Scientist: The target is the endodeoxyribonuclease RusA from Planctomycetia: MPHLEFTVDGPPVSNQTKDKANLRAWRDAIRSEAARCWAGKAPLKGRLKCTILNFHEGEYASLDDDNMVKPIRDAMNGLIYEDDSQICYSETIHISIDAPIRIRRASPILLAAYSKGDEFLYIRIDDLPDFLQLPQ

The starting binder is a nanobody, numbered sequentially rather than by an antibody scheme: QVQLQESGGGLVQPGGSLRLSCAASGSTFPFDLMGWYRQVPGKERELVATISRKDRTNFADSARGRFTISRGNAKNTVYLQMNNLKPEDTAVYYCWSFLASDGYTQTWGQGTQVTVSS

Predicted starting complex, target first:
């Protein structure tokens, strides 16, 4: 079981946007949903894995990973974890909402958001895995 | 209790077509997703196609371009039109549905056999 999983409506906002009010509103939306799900628990200690799936319209995402990820991770600082330096394993995937996906074993929360048919993000925090498979 | 009933399976020659139907009973709500999985003996069920409440579709690569999926006017009915059928499409086809408002409930039909053979 993950420590935290939730969804938010897309599209994500770039860390480099000139519209800083929009960026602040985006971070606030992330933090608000994370806080609702966290229900007042203390921030996690230790090393973590963060997974972010961006279900976007069109064939290609309009926003690169770095600019998408930073506002999201920053929004959870001091709430889910003390600092995002605790995230030692980061998994980010841009997925066209029309792409084939394996639905049967998908998280119910992810599946519920997916079934709405609009862009969304899925965000998940786990413990660091015991070991990693090296590239073959 | 929600029940799904498939129909339209059968024997067809390669290159032929079939249309599968799935009707749901016992639900007071439109499903969030409906669709079809298939199973070859000895293998896990695999996705064929789904359709959302907003008519957004998702297809397995093996079905893309040959199959279409649609909802009926009744909203709790789904159809799978299968064209240019190949022997590899031989399987039991299961209707499947998902409803978030009912505790993230997934429901399966009993299955209908599709056989593509000369």
């Amino acid at each position: 079981m993950p420590h935290l999983e939730f969804t938010v409506d897309g599209p994500p906002v770039s860390n480099q946007t000139k519209d800083k009010a929009n960026l602040r509103a985006w971070r606030d939306a992330i933090r608000s949903e994370a806080a609702r799900c966290w229900a007042g628990k203390a921030p996690l200690k230790g090393r973590l894995k963060c997974t972010i799936l961006n279900f976007h319209e069109g064939e290609y995402a309009s926003l690169d990973d770095d600019n998408m990820v930073k506002p999201i991770r920053d929004a959870m600082n001091g709430l889910i974890y003390e600092d995002d330096s605790q995230i030692c394993y980061s998994e980010t995937i841009h997925i066209s909402i029309d792409a084939p996906i394996r639905i049967r074993r998908a998280s119910p929360i992810l599946l519920a958001a997916y079934s709405k048919g609009d862009e969304f993000l899925y965000i998940r925090i786990d413990d660091l895995p015991d070991f990693l498979q090296l590239p073959q | 209790q929600v029940q799904l009933q498939e129909s339209g399976g059968g024997l067809v020659q390669p290159g032929g077509s079939l249309r599968l139907s799935c009707a749901a009973s016992g639900s007071t709500f439109p499903f969030d997703l409906m669709g079809w999985y298939r199973q070859v003996p000895g293998k896990e069920r695999e996705l064929v196609a789904t359709i959302s409440r907003k008519d957004r579709t998702n297809f397995a690569d093996s079905a893309r371009g040959r199959f279409t999926i649609s909802r009926g006017n009744a909203k709790n009915t789904v159809y799978l039109q299968m064209n240019n059928l190949k022997p590899e499409d031989t399987a039991v086809y299961y209707c499947w549905s998902f409803l978030a408002s009912d505790g993230y409930t997934q429901t399966w039909g009993q299955g209908t056999q599709v056989t593509v053979s000369s």

How does it sit?

Colleague: Its L33 in CDR1 and F98, A100 and Y104 in CDR3 cover a helical stretch of the target, from P108 to S115. In CDR2, K54 forms a salt bridge with target D118, and R56 with target E57 and D98. Binder W96 rests on target I103, while framework Y37 and W108 meet target R104, and framework E44 pairs with target R105. All structures and outcomes here are a model's predictions, plausible but untested by experiment.

Scientist: What does L33→Y/R53→N/F98→I do?

Colleague: It ranks worse than the start, which remains the incumbent. L33 lay against target Y114 and S115, F98 against target L111 and A112, and R53 only grazed target S115. The mutant cannot be placed reliably; reshaping the side chains over the helix may spoil the fit.

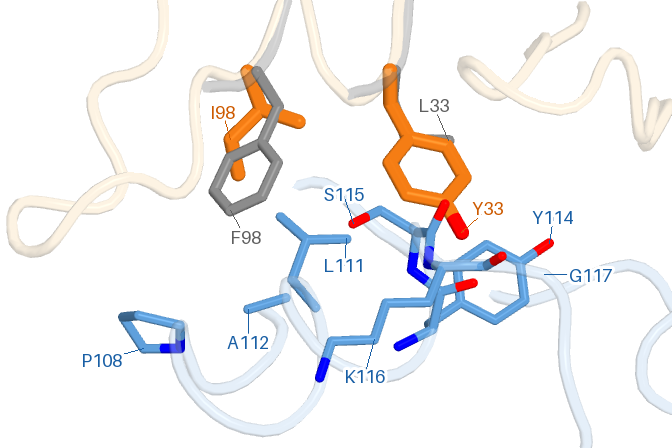
L33→Y and F98→I are overlaid on the earlier pose near target L111, A112 and Y114, with old side chains gray, new ones orange and target residues blue. Dashes in these pictures mark polar contacts in a single prediction; the text follows the consensus of the predictions, so the two can differ.

Scientist: And D32→N/R56→I, in CDR1 and CDR2?

Colleague: This mutant underperforms in silico, with no dependable pose. D32 hardly reached target S115. R56, besides its salt bridges, leaned on target I97 and G117 and hydrogen-bonded to the G117 backbone. Isoleucine cannot supply those polar interactions, making it the likelier cause.

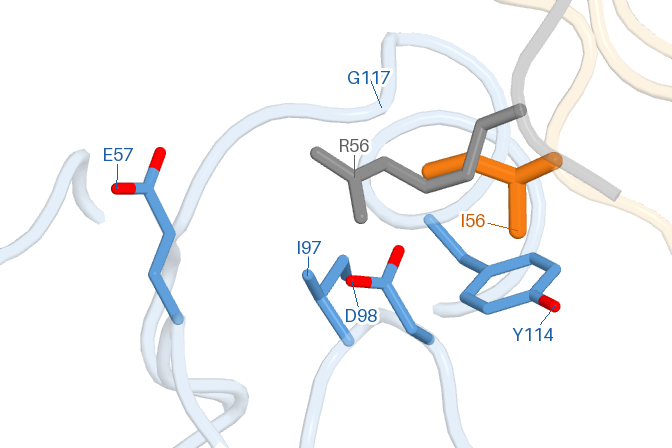
R56→I is shown with target E57, I97, D98 and G117.

Scientist: How about F59→M/D102→G/T105→Q?

Colleague: The modelled interface improves, and this becomes the incumbent. CDR2 position 59 skims target P100 before and after, and neither CDR3 position holds a contact. Elsewhere, binder N58 gains a hydrogen bond to the backbone of target I101, while binder E44 loses its salt bridge. No single mutation can be credited.

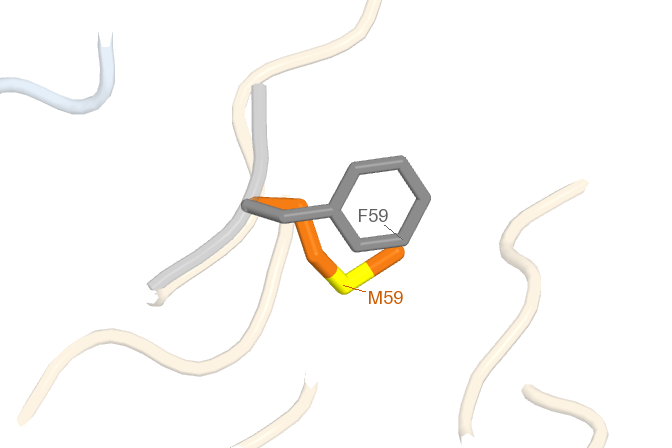
F59→M is shown, with no target residue near enough to draw.

Scientist: What happens with D32→E/F98→M?

Colleague: It ranks far worse, and its placement is uncertain. D32 was peripheral, beside target S115, whereas F98 covered target L111 and A112. Flexible methionine may be a poor substitute for a flat ring there, though the longer acid could contribute.

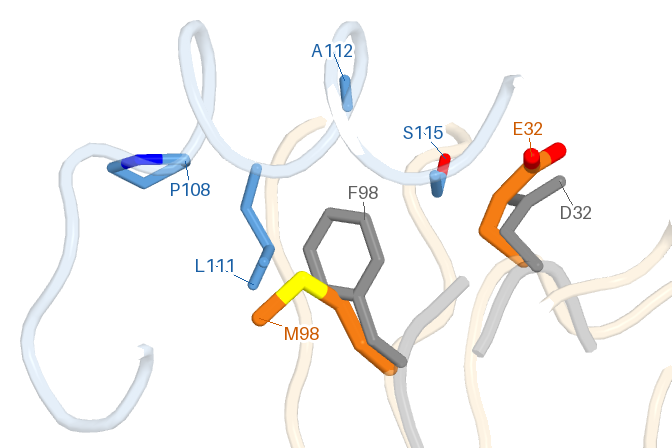
F98→M and D32→E are overlaid on the earlier pose beside target L111, A112 and S115.

Scientist: And N58→E/Y104→E, in CDR2 and CDR3?

Colleague: That is expected to be a much weaker binder. N58 touched target P100 and bonded to the I101 backbone; Y104 lay on target P108 and A112. No clear pose emerges, but glutamate's side chain can neither donate a hydrogen bond nor cover a nonpolar patch as tyrosine does.

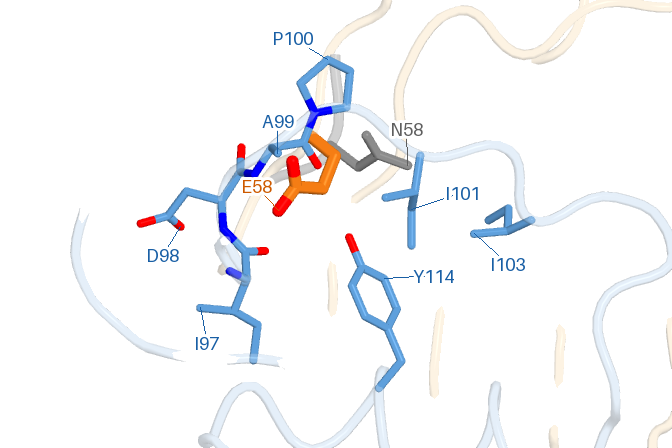
N58→E is overlaid on the earlier pose near target D98, P100 and I101.

Scientist: What of D32→R/F98→E/Y104→R?

Colleague: The modelled interface deteriorates sharply, leaving no trustworthy arrangement. Besides reversing the charge near target S115, this replaces the rings over target P108, L111 and A112 with charged groups, which are probably costly to bury.

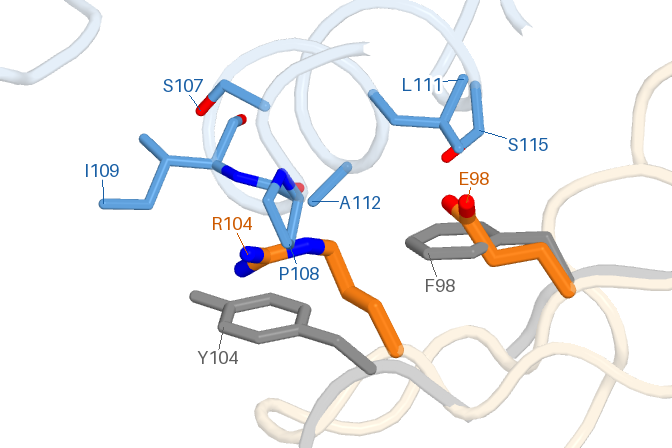
Y104→R and F98→E are overlaid on the earlier pose by target P108, L111 and A112.

Scientist: How does F31→I, in CDR1, fare?

Colleague: It outperforms the incumbent in silico and is carried forward. Neither side chain has a lasting contact with the target, and binder A100 loosens from target A112, so the contacts do not explain the gain.

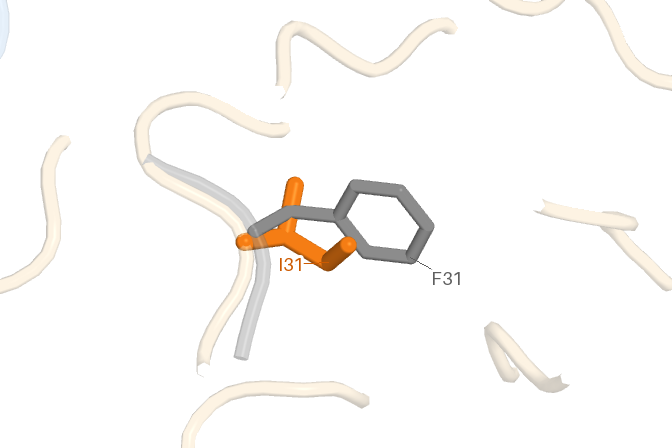
F31→I is shown, with no target residue within drawing range.

Scientist: And S52→N, in CDR2?

Colleague: It ranks about the same and is not kept. Serine just brushes target S115, while the larger asparagine settles against it, apparently to little benefit.

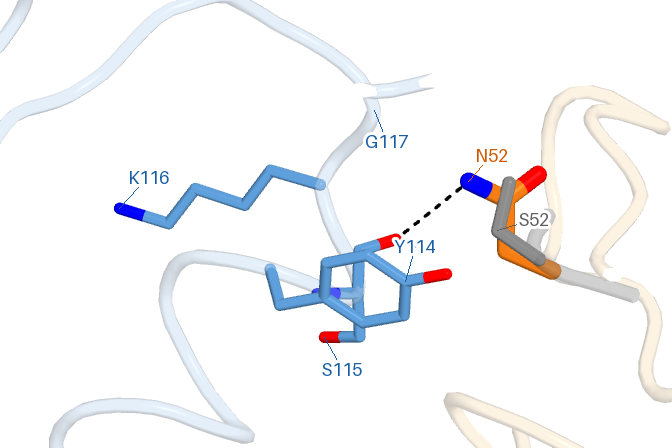
S52→N is shown with target Y114, S115, K116 and G117.

Scientist: What about D55→G, in the same loop?

Colleague: The modelled interface is essentially unchanged, so the incumbent stays. Neither residue engages the target steadily, which may be why removing the side chain is tolerated.

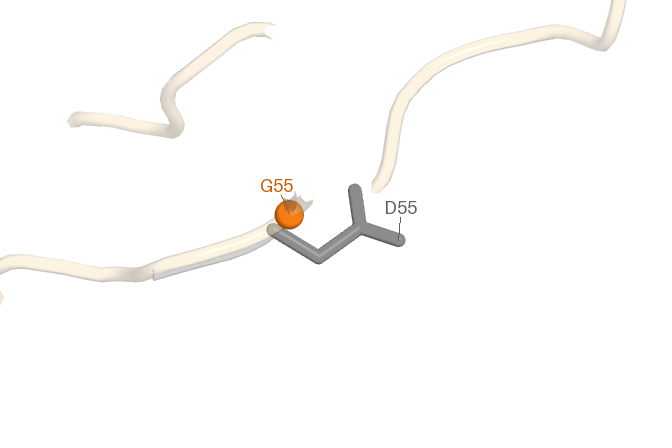
D55→G is shown, with no target residue close enough to include.

Scientist: What comes of N58→L/F98→N?

Colleague: It underperforms badly in silico and finds no convincing pose. Leucine cannot reproduce the amide's hydrogen bonding at target I101, and asparagine offers target L111 and A112 a small polar group instead of a ring. Either could be responsible.

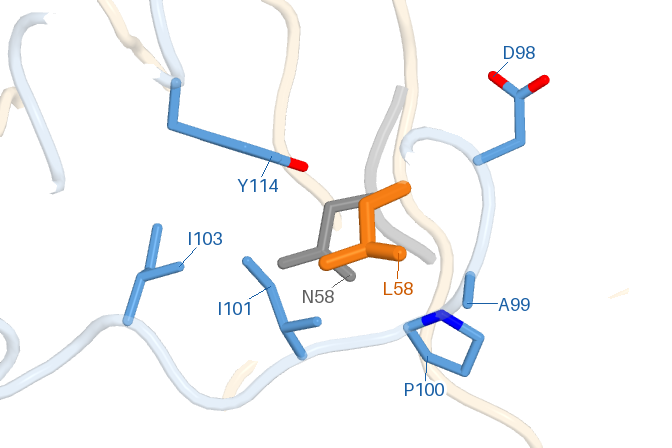
N58→L is overlaid on the earlier pose near target P100, I101 and I103.

Scientist: And R53→S/F98→D/Y104→W?

Colleague: A much weaker binder is expected, with its position unresolved. In the incumbent, R53 grazes target S115, F98 covers target L111 and A112, and Y104 meets target P108 and I109. Aspartate facing that nonpolar surface is the obvious suspect, so tryptophan cannot be judged separately.

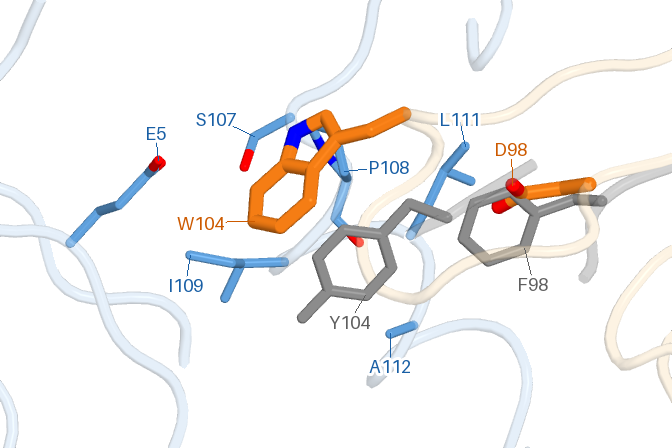
Y104→W and F98→D are overlaid on the earlier pose beside target P108, I109, L111 and A112.

Scientist: What does R56→D do alone?

Colleague: It ranks far worse. Arginine paired with target E57 and D98 and reached target I97 and G117. The mutant has no reliable pose, but a short acid would presumably lose that reach and repel the target's carboxylates.

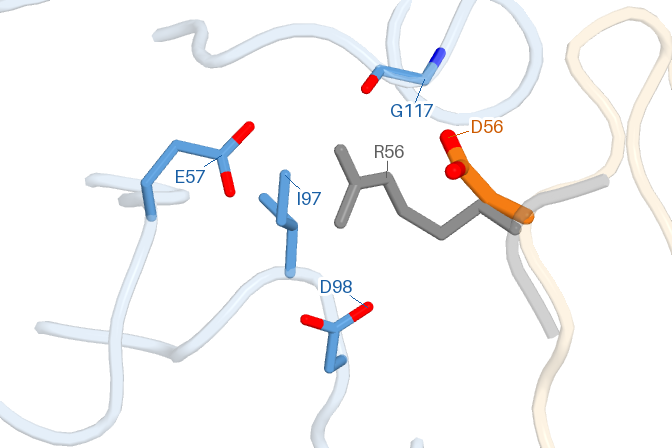
R56→D is overlaid on the earlier pose among target E57, I97, D98 and G117.

Scientist: How about R53→L/A100→V?

Colleague: The modelled interface improves, and both mutations join the incumbent. Leucine, like arginine, scarcely meets target S115, but valine sits against target A112, which alanine only brushed. That added nonpolar contact plausibly helps, although the mutations are not separated.

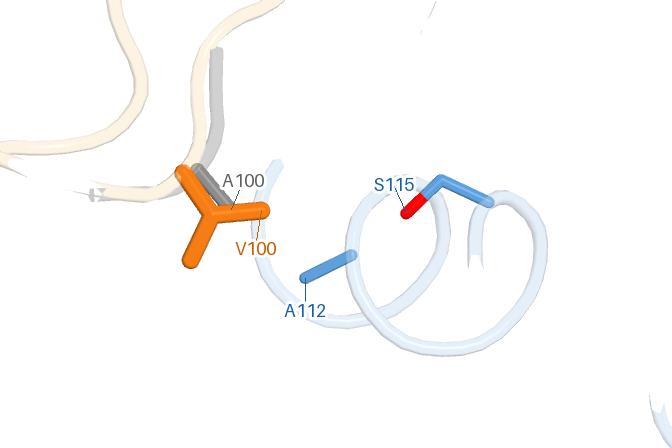
A100→V is shown with target A112 and S115.

Scientist: And M59→A, in CDR2?

Colleague: It underperforms in silico, so methionine stays. Both residues make only glancing contact with target P100, leaving the loss unexplained.

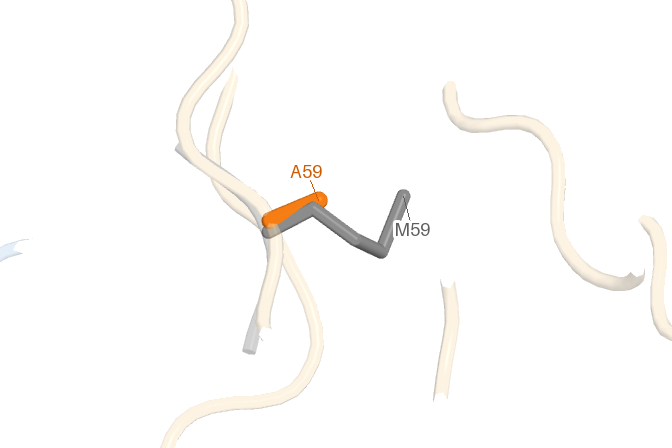
M59→A is shown, with no target residue near enough to appear.

Scientist: What about S52→N/S101→A?

Colleague: This pair ranks better and becomes the incumbent. Where serine grazed target S115, N52 now hydrogen-bonds to its backbone; CDR3 position 101 has no stable contact either way. Since S52→N alone was neutral earlier, the gain may come from A101, the new bond in this changed background, or both.

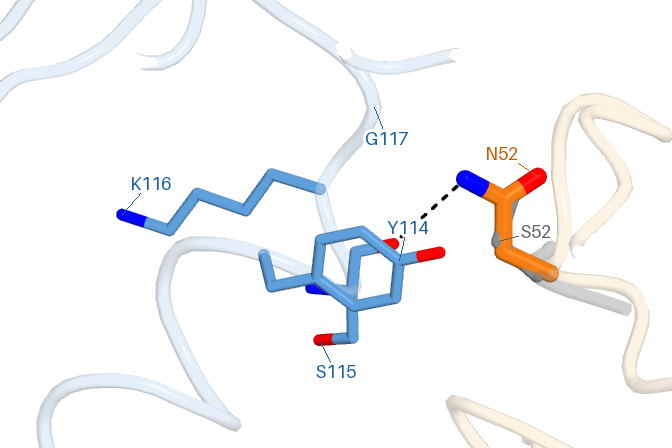
S52→N is shown beside target Y114, S115, K116 and G117.

Scientist: How does R56→N/T57→G/Y104→R do?

Colleague: It is expected to bind far more weakly, and cannot be positioned with confidence. Asparagine cannot keep the salt bridges to target E57 and D98, and arginine replaces the ring on target P108 and A112. T57 hardly touched target D98, though glycine might loosen CDR2.

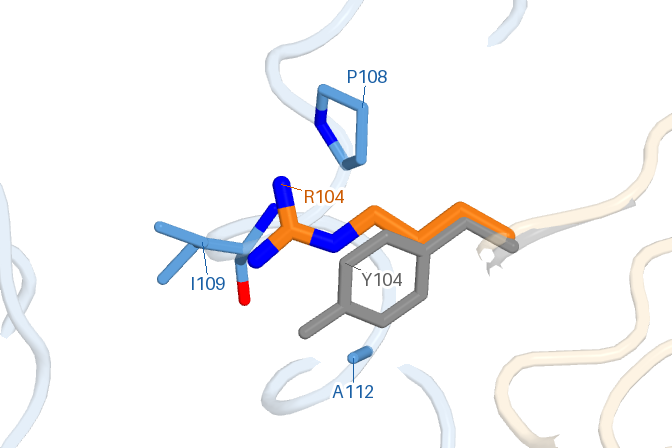
Y104→R is overlaid on the earlier pose by target P108, I109 and A112.

Scientist: And K54→I/Y104→L?

Colleague: The modelled interface deteriorates greatly. K54 paired with target D118 and hydrogen-bonded to the backbone of target K116, which isoleucine merely skims. L104 keeps tyrosine's contact with target P108 but loses A112. Either loss could matter.

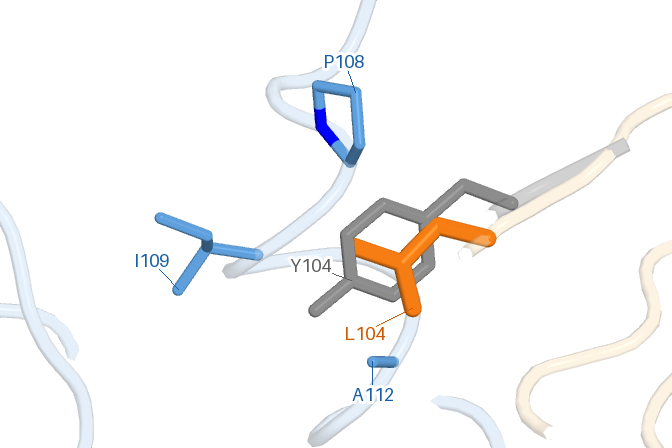
Y104→L is shown with target P108, I109 and A112.

Scientist: What does T50→D, in CDR2, give?

Colleague: A mutant that ranks far worse. Threonine nestled against target I103, whereas aspartate only brushes target I103 and Y114, and binder R56 loses contact with target I97. A charge probably sits poorly beside this hydrophobic patch.

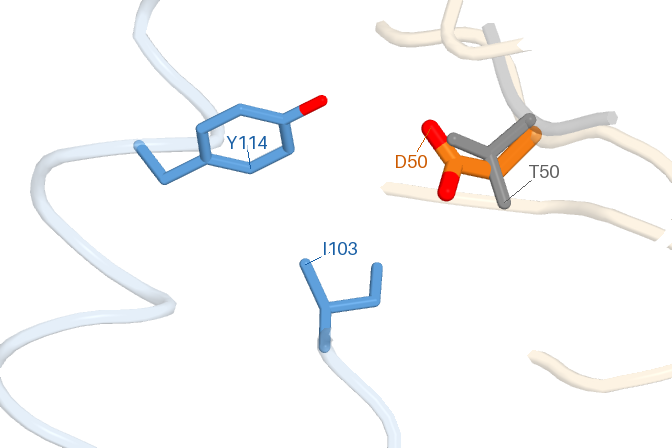
T50→D is shown with target I103 and Y114.

Scientist: Which design comes out best overall?

Colleague: The one carrying F31→I/S52→N/R53→L/F59→M/A100→V/S101→A/D102→G/T105→Q. It ranks far better than the start, with moderate confidence in its predicted interface. Its sequence is: QVQLQESGGGLVQPGGSLRLSCAASGSTFPIDLMGWYRQVPGKERELVATINLKDRTNMADSARGRFTISRGNAKNTVYLQMNNLKPEDTAVYYCWSFLVAGGYQQTWGQGTQVTVSS

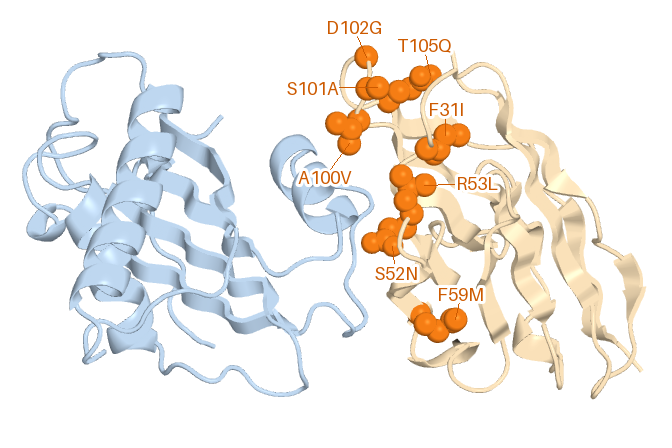
The final complex is shown with the target pale blue, the binder pale orange and side chains that differ from the start as orange spheres.

Scientist: So what does this target want from a binder?

Colleague: The predictions favor nonpolar cover for the target's helix, from binder L33, F98, V100 and Y104. Every mutant replacing F98 or Y104 falls behind, though always alongside other mutations. Binder T50 and W96 cover target I103, while binder Y37, Q106 and W108 hold target R104.

Around the target's acidic loop residues, they favor long positive side chains: binder R56 for target E57 and D98, and probably K54 for target D118. The amides of binder N52 and N58 suit the backbone at target S115 and I101. Isoleucine at binder position 31, and methionine over alanine at 59, are preferred for reasons the contacts do not reveal. The predictions argue against acids at binder positions 50 and 56 and, less directly, against charged or smaller replacements for the rings at 98 and 104.